# Mutating an antibody against an MnmA-like domain

The target is the tRNA-specific 2-thiouridylase MnmA-like central domain-containing protein from Cloacibacterium.

Target sequence: MNQKGQIVEILSSSLIYKSDILSNLSTETDFLSASQKRQYSLFDGILVGEHEGWTNFRLGQRKGINVGGKKKPLYVIGINKKENRIFVGEGIDHPGLFIKVVAIDKNEGLVYTNISTLENNTPVEVKIELENQTFIALFFEFKNYIFLKFDQLFRIDLFNHKLSIHYKNTMLLNIFIP

Starting antibody Fv (heavy chain H: and light chain L:, each numbered sequentially; target residues take no prefix): VH: QVQLTESGPGLVAPSQSLSITCTVSGFLLFPFDIHWVRQPPGKGLEWLVVIDTGENNVYNSALKSRLSISKDNSKSQVFLKMNSLQTDDTAMYYCARGWSLMYWGQGTTLTVSS VL: DIELTQSPATLSVTPGDSVSLSCRASQSVNKLLHWYQQKSHESPRLLIKYKDTQNSGIPSRFSGSGSGTDFTLSINSVETEDFGMYFCQQNFNDPYTFGGGTKLEIK

Computed backbone of the complex, before any changes:
């Protein structure tokens, strides 16, 4: 494989992680920047190594990051497919590993048609495959995305599974988040 | 068991500073926002401050010049500091977790008296 | 800041009565209004979240209603254990705010 790319480390102290207080997100761009679709750039971090291709990596992944000299394990916190870059953070508590907002791209084959009847800020139940817990999120719909805003942080790799959204015991959406 | 426990000095003289600690157990502190709320004797609840997961803090506007909040995720502790104490800062001080403040500590009493 | 005004300040009732407690917000808080009970010498207890959803373990005699700026906590057939303070709280905008409380006391 000759598709070498850069590994960029984002420090946990980065200003990227200065988030608004929970109730201050208002635009689709605000929600995206708080979600797993947050974009990192080369200028957000420090070049620390190379990789053999972005296709070998998933968000939250620890294995296969060949960068020495760190006190704690590195984790994949972002992937830029176009630039063939991966972004990593040091330690299991790195803020890039966690989100309060899940973005669902409306162009990814939504299963149900009734989702557009909910008002923004409506509390919904979220069930995640392989999790026994039901979570409460606030629902938001914009032009291109649906967002689920939670009152706690979740690991970004928790959402590598199916999830379903329920309102008053009715399933409104069942989807994989890529 | 989700549990929050406040600890503090109990009695403090006017003009001194307060430092109280919320120690959490039964959950990792890191993913959650922690709030402080106080209640003067015989009065209602007054929200003071939240520390969010990124340490972006929001303060009660009347008190923000005297308040600061910090945390140590490795010790599972949140620290509230208040300067320039006066007798009307006498209250029960609670820490609580979540948007709907589902989980509350038992509270710690602060008396500001000479 | 969003002000929450609770009324009445005090309700004196006999066990078995049904009562309604009011919370009015200075601007819309959508559905993000919560109700707490506080008995003497205890921490507050969450009763109703998101205007109308009972918290786990709360007796069915407690219910919430309303939207926007006007919210009601209803207690059907008050029991002796229900006497105490009741507070509403909003988390729609920062900072979070509480109402001044309603005292439910025995007549």
């Amino acid at each position: 494989m000759n598709q070498k790319g850069q590994i960029v480390e984002i420090l946990s102290s980065s200003l990227i992680y200065k988030s608004d207080i929970l109730s201050n997100l208002s635009t689709e761009t605000d929600f995206l920047s708080a979600s797993q679709k947050r974009q990192y750039s080369l200028f957000d971090g420090i070049l620390v190594g190379e990789h053999e291709g972005w296709t070998n990596f998933r968000l939250g992944q620890r294995k296969g990051i060949n960068v020495g000299g760190k006190k704690k394990p590195l984790y994949v916190i972002g992937i830029n497919k176009k630039e063939n870059r991966i972004f990593v953070g040091e330690g299991i508590d790195h803020p890039g590993l966690f989100i309060k907002v899940v973005a669902i791209d409306k162009n990814e084959g939504l299963v149900y048609t009734n989702i557009s009847t909910l008002e923004n800020n409506t509390p919904v139940e979220v069930k995640i495959e392989l999790e026994n817990q039901t979570f409460i999120a606030l629902f938001f719909e914009f032009k291109n995305y649906i967002f689920l805003k939670f009152d706690q942080l979740f690991r970004i790799d928790l959402f590598n599974h199916k999830l379903s959204i329920h309102y008053k015991n009715t399933m409104l959406l069942n989807i994989f988040i890529p | 068991q989700v549990q929050l426990t406040e600890s503090g000095p109990g009695l403090v003289a006017p003009s001194q500073s307060l430092s109280i600690t919320c120690t959490v157990s039964g959950f990792l502190l890191f993913p959650f926002d922690i709030h402080w709320v106080r209640q003067p004797p015989g009065k209602g609840l007054e929200w003071l401050v939240v520390i969010d997961t990124g340490e972006n803090n929001v303060y009660n506007s009347a008190l923000k010049s005297r308040l600061s909040i910090s945390k140590d995720n490795s010790k599972s502790q949140v620290f509230l500091k208040m300067n320039s104490l006066q007798t009307d800062d006498t209250a029960m001080y609670y820490c609580a977790r979540g948007w709907s403040l589902m989980y509350w500590g038992q509270g710690t009493t602060l008396t500001v008296s000479s | 800041d969003i002000e929450l005004t609770q009324s009445p300040a005090t309700l004196s009732v006999t066990p078995g009565d049904s009562v309604s407690l009011s919370c009015r917000a200075s601007q819309s808080v959508n559905k993000l209004l919560h109700w707490y009970q506080q008995k003497s010498h205890e921490s507050p207890r969450l009763l109703i979240k998101y205007k109308d959803t009972q918290n786990s373990g709360i007796p069915s005699r407690f219910s919430g209603s309303g939207s926007g700026t006007d919210f009601t906590l209803s207690i059907n057939s008050v029991e002796t254990e229900d006497f105490g303070m009741y507070f509403c709280q909003q988390n729609f905008n920062d900072p979070y705010t509480f109402g001044g409380g309603t005292k439910l006391e025995i007549k």

Every structure and outcome here is a prediction, and none comes from measurement.

## Step 1: L:Tyr50→Lys

The bottom line on L:Tyr50→Lys is much poorer predicted binding. In CDR-L2, the tyrosine rests against Pro123 and Ile136, a nonpolar patch on the target's strands. With lysine, the antibody cannot be placed reliably, perhaps because a flexible, charged chain covers that patch less well than a ring.

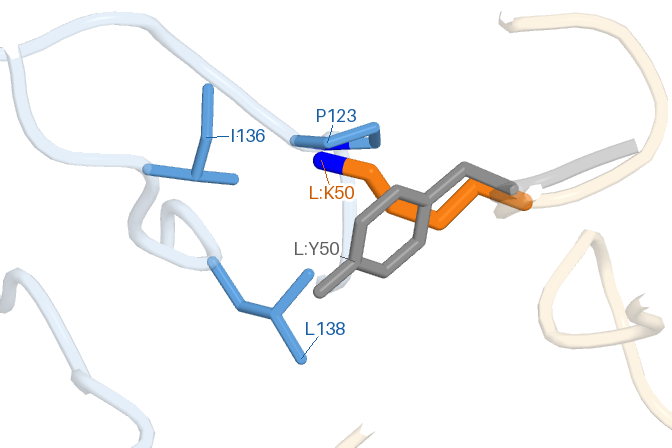
L:Tyr50→Lys laid onto the earlier pose, with the old side chain gray, the new one orange and target Pro123, Ile136 and Leu138 blue. Only one of the repeated predictions is pictured each time, with dashes for its possible hydrogen bonds; the discussion ignores those that don't recur across predictions.

## Step 2: H:Thr53→Val

H:Thr53→Val is predicted to make the antibody bind far worse. The CDR-H2 threonine lies against Leu153, while the variant has no dependable pose. Valine is almost the same shape, so the missing hydroxyl may be what matters.

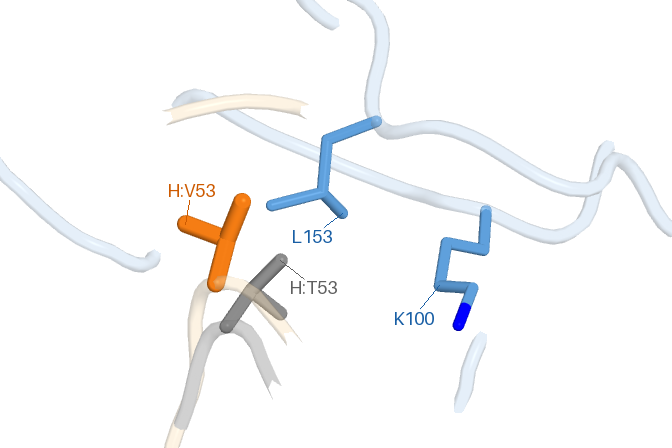
H:Thr53→Val with target Lys100 and Leu153.

## Step 3: L:Lys51→Ala

L:Lys51→Ala renders the antibody a much stronger predicted binder, and this becomes the running best. Neither residue makes steady target contact from this CDR-L2 position. Elsewhere, L:Lys31 gives up its salt bridge with Glu119, settling against Pro123 and near the like-charged Lys168, and L:Asp94 loses a hydrogen bond to Ser23. These shifts do not explain the gain.

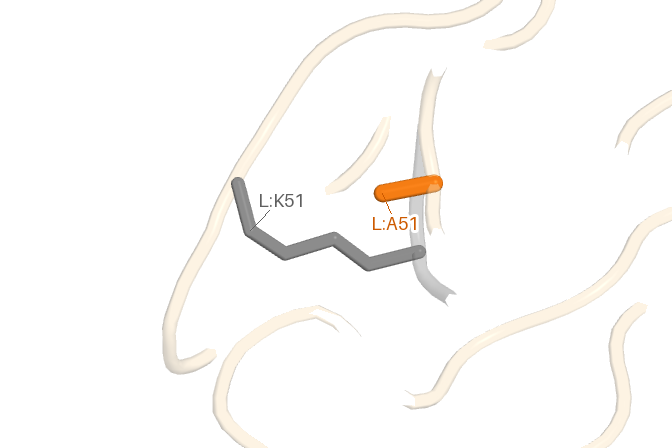
L:Lys51→Ala, with no target residue close enough to draw.

## Step 4: H:Phe30→Arg, L:Lys31→Trp and L:Leu32→Tyr

Swap in H:Phe30→Arg, L:Lys31→Trp and L:Leu32→Tyr, and the antibody ends up far weaker in the prediction. In CDR-H1, H:Phe30 had covered Phe98 and Leu153. In CDR-L1, both residues had touched Pro123, with L:Leu32 also reaching Leu138. No convincing pose remains. Charge on a greasy patch or crowding by larger rings could be responsible.

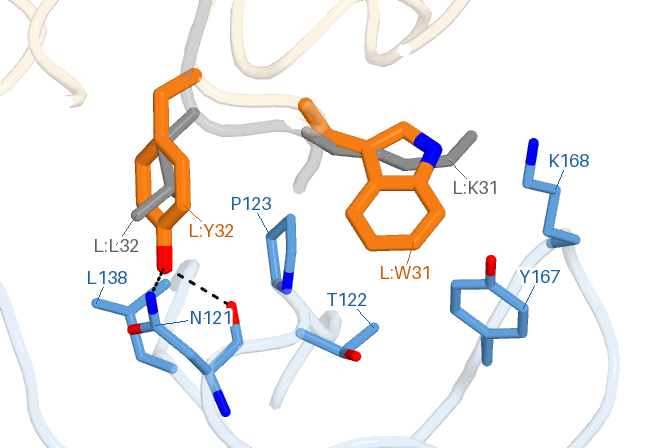
L:Lys31→Trp and L:Leu32→Tyr with target residues including Pro123, Leu138 and Lys168.

## Step 5: L:Asn91→Ser

For L:Asn91→Ser, the verdict is poorer predicted binding. This CDR-L3 position has no lasting contact with the target before or after, so the interface offers no explanation.

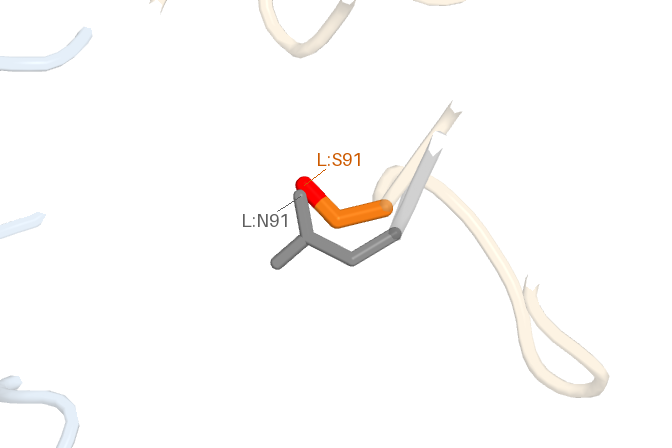
L:Asn91→Ser, with no target residue within drawing range.

## Step 6: H:Phe30→Leu

H:Phe30→Leu makes the antibody bind worse in the model. Phenylalanine sits firmly against Phe98 and Leu153, whereas leucine only grazes them and Asp93. It is still hydrophobic, but probably lacks the reach and flat face to cover both residues.

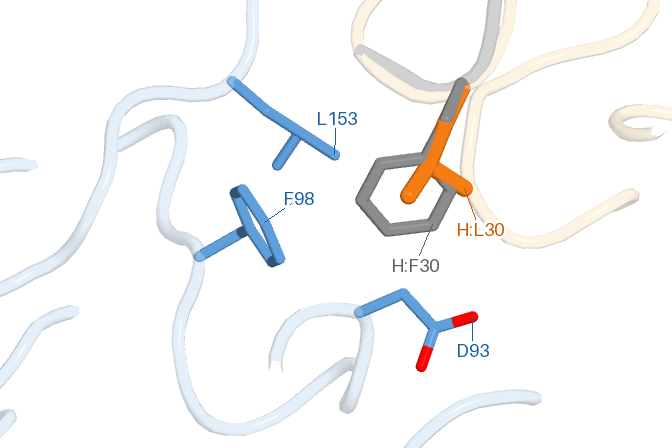
H:Phe30→Leu with target Asp93, Phe98 and Leu153.

## Step 7: H:Asp52→Pro and H:Gly98→Ser

Together, H:Asp52→Pro and H:Gly98→Ser leave the antibody much less able to bind, by prediction. The CDR-H2 aspartate brushes Ser23 and Lys100, and proline keeps neither contact. In CDR-H3, serine skims Asp151 just as glycine does, but neighboring H:Trp99 loses its contact with Lys149. Adding proline or removing glycine restricts a backbone, so either could distort its loop.

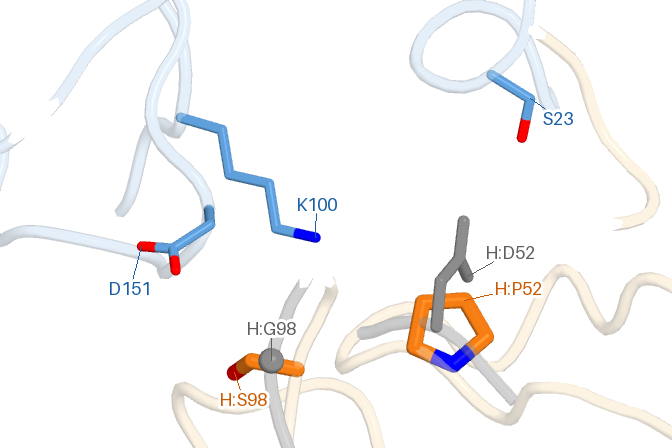
H:Asp52→Pro and H:Gly98→Ser with target Ser23, Lys100 and Asp151.

## Step 8: H:Trp99→Lys, L:Asn30→Thr and L:Phe92→Arg

Bring in H:Trp99→Lys, L:Asn30→Thr and L:Phe92→Arg, and the expected result is a far weaker binder. The tryptophan had spread across Leu138, Lys149, Phe150 and Asp151. L:Asn30 had hydrogen-bonded to the Asn120 backbone, and L:Phe92 had leaned on Asn121. The variant finds no reliable pose. Losing the broad tryptophan ring is a plausible cause, though the three effects cannot be separated.

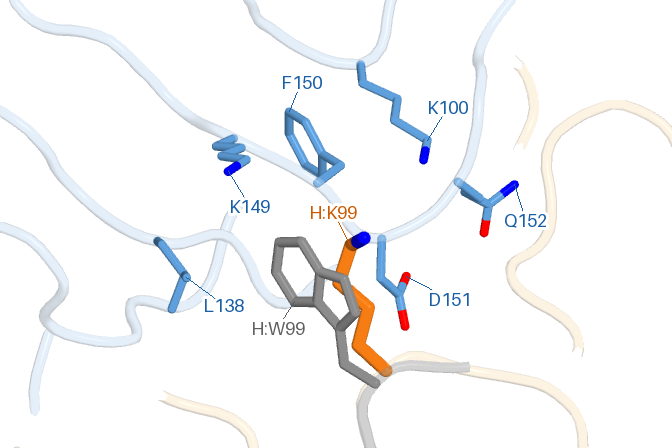
H:Trp99→Lys laid onto the earlier pose, with target residues including Leu138, Lys149, Phe150 and Asp151.

## Step 9: L:Asn30→Lys

L:Asn30→Lys comes out with poorer predicted binding. The CDR-L1 lysine keeps the hydrogen bond to the Asn120 backbone and adds a salt bridge with Glu119, so the contacts do not account for the loss. An extra charge pair is no guarantee of improvement.

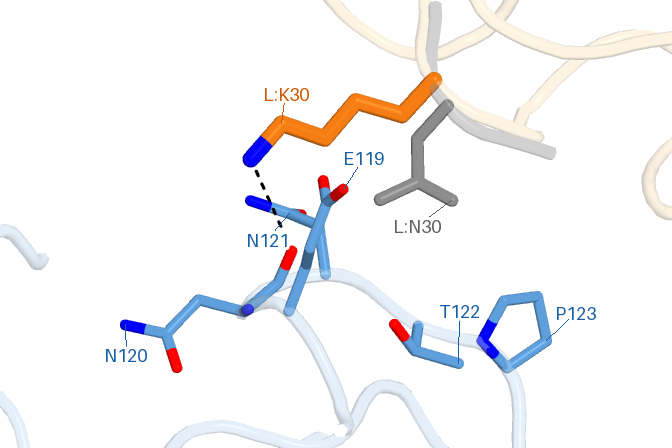
L:Asn30→Lys with target residues including Glu119, Asn120 and Asn121.

## Step 10: H:Pro31→Lys and L:Asn30→Lys

H:Pro31→Lys with L:Asn30→Lys is predicted to make the antibody bind better, and both join the running best. H:Lys31 keeps proline's packing and backbone-to-backbone hydrogen bond with Leu153, and also reaches Phe98. L:Lys30 holds the Asn120 backbone as asparagine did, and H:Thr53 gains contact with Lys100.

Since L:Asn30→Lys alone fares worse, H:Pro31→Lys appears to make the difference, at least in this pairing. Its long carbon chain may help cover the hydrophobic patch.

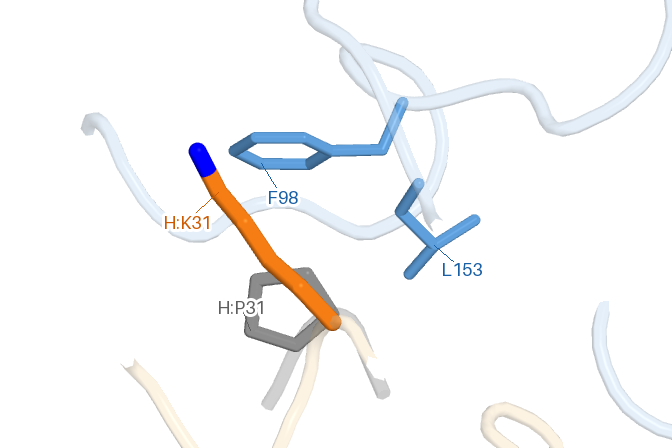
H:Pro31→Lys with target Phe98 and Leu153.

## Step 11: H:Phe30→Leu

On the updated running best, H:Phe30→Leu lowers predicted binding strength. Leucine now packs against Phe98 but lets go of Leu153, while phenylalanine holds both. As in step 6, the smaller side chain seems unable to span the pair.

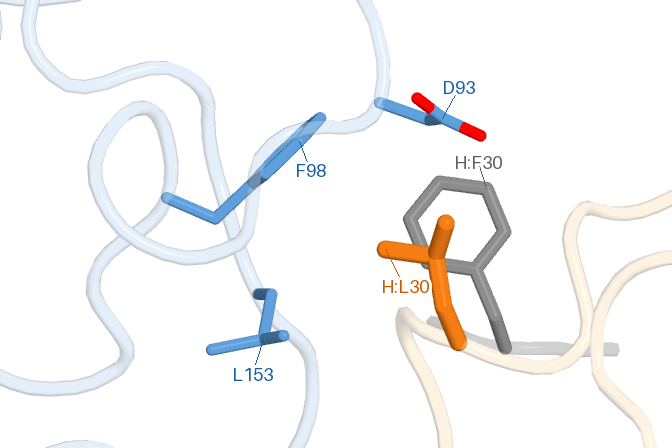
H:Phe30→Leu with target Asp93, Phe98 and Leu153.

## Step 12: H:Phe30→Ser and H:Trp99→Tyr

Put in H:Phe30→Ser and H:Trp99→Tyr, and the antibody is modelled as a much weaker binder, with no trustworthy pose. Serine offers little surface for Phe98 and Leu153, and tyrosine has less ring than tryptophan for Leu138 and the Lys149 to Asp151 stretch. Either loss, or both, could matter.

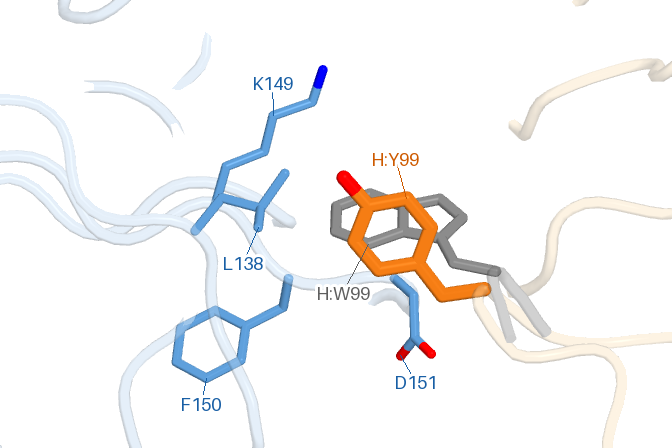
H:Trp99→Tyr with target Leu138, Lys149, Phe150 and Asp151.

## Step 13: L:Lys30→Leu and L:Phe92→His

With L:Lys30→Leu and L:Phe92→His, predicted binding is about unchanged, and the running best stays. Leucine trades the hydrogen bond to Asn120 for packing against Asn121, while histidine in CDR-L3 loosens the hold phenylalanine had on Asn121. The changes may cancel, or this region may simply be tolerant.

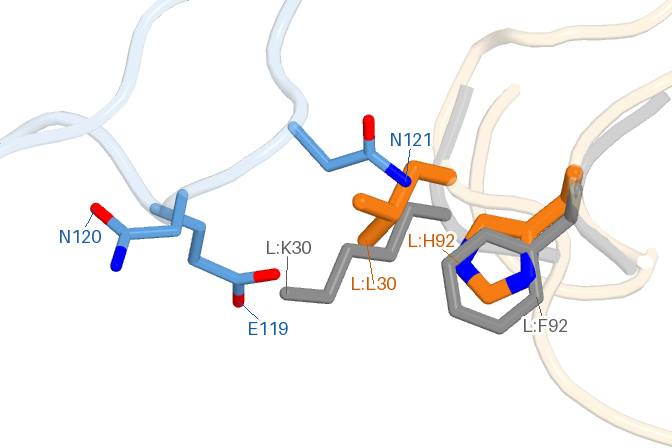
L:Lys30→Leu and L:Phe92→His with target Glu119, Asn120 and Asn121.

## Step 14: H:Asp52→Arg, H:Gly54→Ala and H:Met102→Glu

H:Asp52→Arg, H:Gly54→Ala and H:Met102→Glu make the antibody bind better in the prediction, and all three are carried forward. H:Ala54 lightly touches Ser19 and Leu22, where glycine made no steady contact. Positions H:52 and H:102 have none before or after.

The larger changes involve CDR-H2 neighbors. H:Glu55 now rests on Ser23 and forms a salt bridge with Lys100, H:Asn56 hydrogen-bonds to Ser19, and H:Thr53 stops packing against Lys100. The loop may sit better against the target's helix, but no single mutation can be credited.

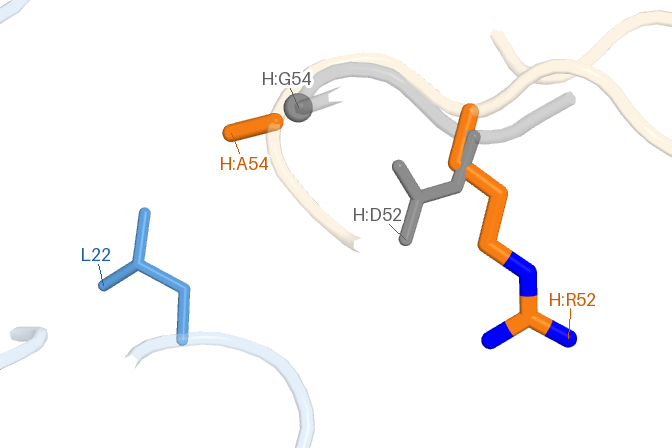
H:Asp52→Arg and H:Gly54→Ala with target Leu22.

## Step 15: H:Phe30→Val, H:Lys31→Thr and L:Tyr50→Phe

H:Phe30→Val, H:Lys31→Thr and L:Tyr50→Phe render the antibody a weaker predicted binder. H:Thr31 preserves the packing and backbone bond with Leu153, and L:Phe50 still covers Pro123 and Ile136. H:Val30, however, loses Phe98 and scarcely reaches Leu153. That makes it the likeliest cause, in line with the leucine results, though it is not tested alone.

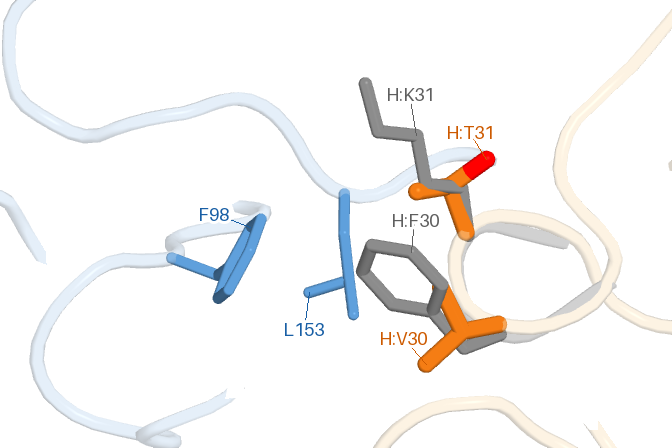
H:Phe30→Val and H:Lys31→Thr with target Phe98 and Leu153.

## What this target wants from a binder

The overall best is the step 14 design, predicted to bind far better than the start and with a confidently modelled interface. It carries H:Pro31→Lys, H:Asp52→Arg, H:Gly54→Ala, H:Met102→Glu, L:Asn30→Lys and L:Lys51→Ala.

Final sequence: VH: QVQLTESGPGLVAPSQSLSITCTVSGFLLFKFDIHWVRQPPGKGLEWLVVIRTAENNVYNSALKSRLSISKDNSKSQVFLKMNSLQTDDTAMYYCARGWSLEYWGQGTTLTVSS VL: DIELTQSPATLSVTPGDSVSLSCRASQSVKKLLHWYQQKSHESPRLLIKYADTQNSGIPSRFSGSGSGTDFTLSINSVETEDFGMYFCQQNFNDPYTFGGGTKLEIK

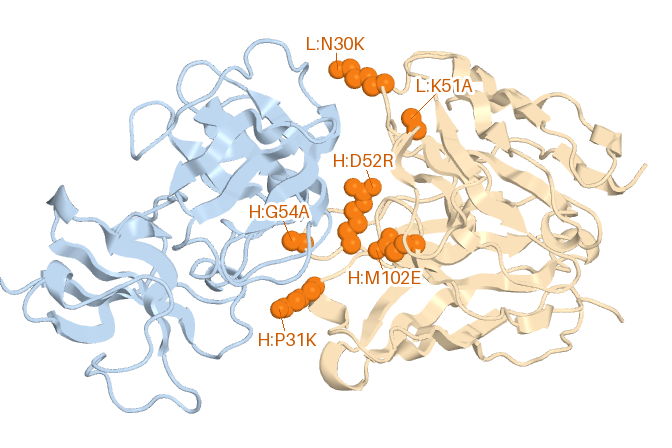
The final complex, with the target pale blue, the binder pale orange and side chains that differ from the start as orange spheres.

The predictions favor aromatic rings at three places: H:Phe30 across Phe98 and Leu153, H:Trp99 across Leu138 and Lys149 to Asp151, and L:Tyr50 on Pro123 and Ile136. The tryptophan's case is less direct, since it is only replaced alongside other mutations. H:Lys31 adds packing and a backbone bond at Leu153, H:Phe32 meets Gln152, and L:Lys31 and L:Leu32 cover Pro123 and Leu138 respectively.

Around Lys100, the models favor acidic and polar partners: salt bridges from H:Asp33 and H:Glu55, and a hydrogen bond from H:Thr53 that may explain why valine fares badly there. H:Asn56 supplies hydrogen bonds to the helix at Ser19, Asp20 and Ser23. Away from direct contact, alanine is preferred to lysine at L:51, and asparagine to serine at L:91.

The predictions argue against shrinking H:Phe30, putting lysine at L:50, removing the H:Thr53 hydroxyl, or combining H:Pro52 with H:Ser98. They also caution against choosing a mutation just because it adds a salt bridge.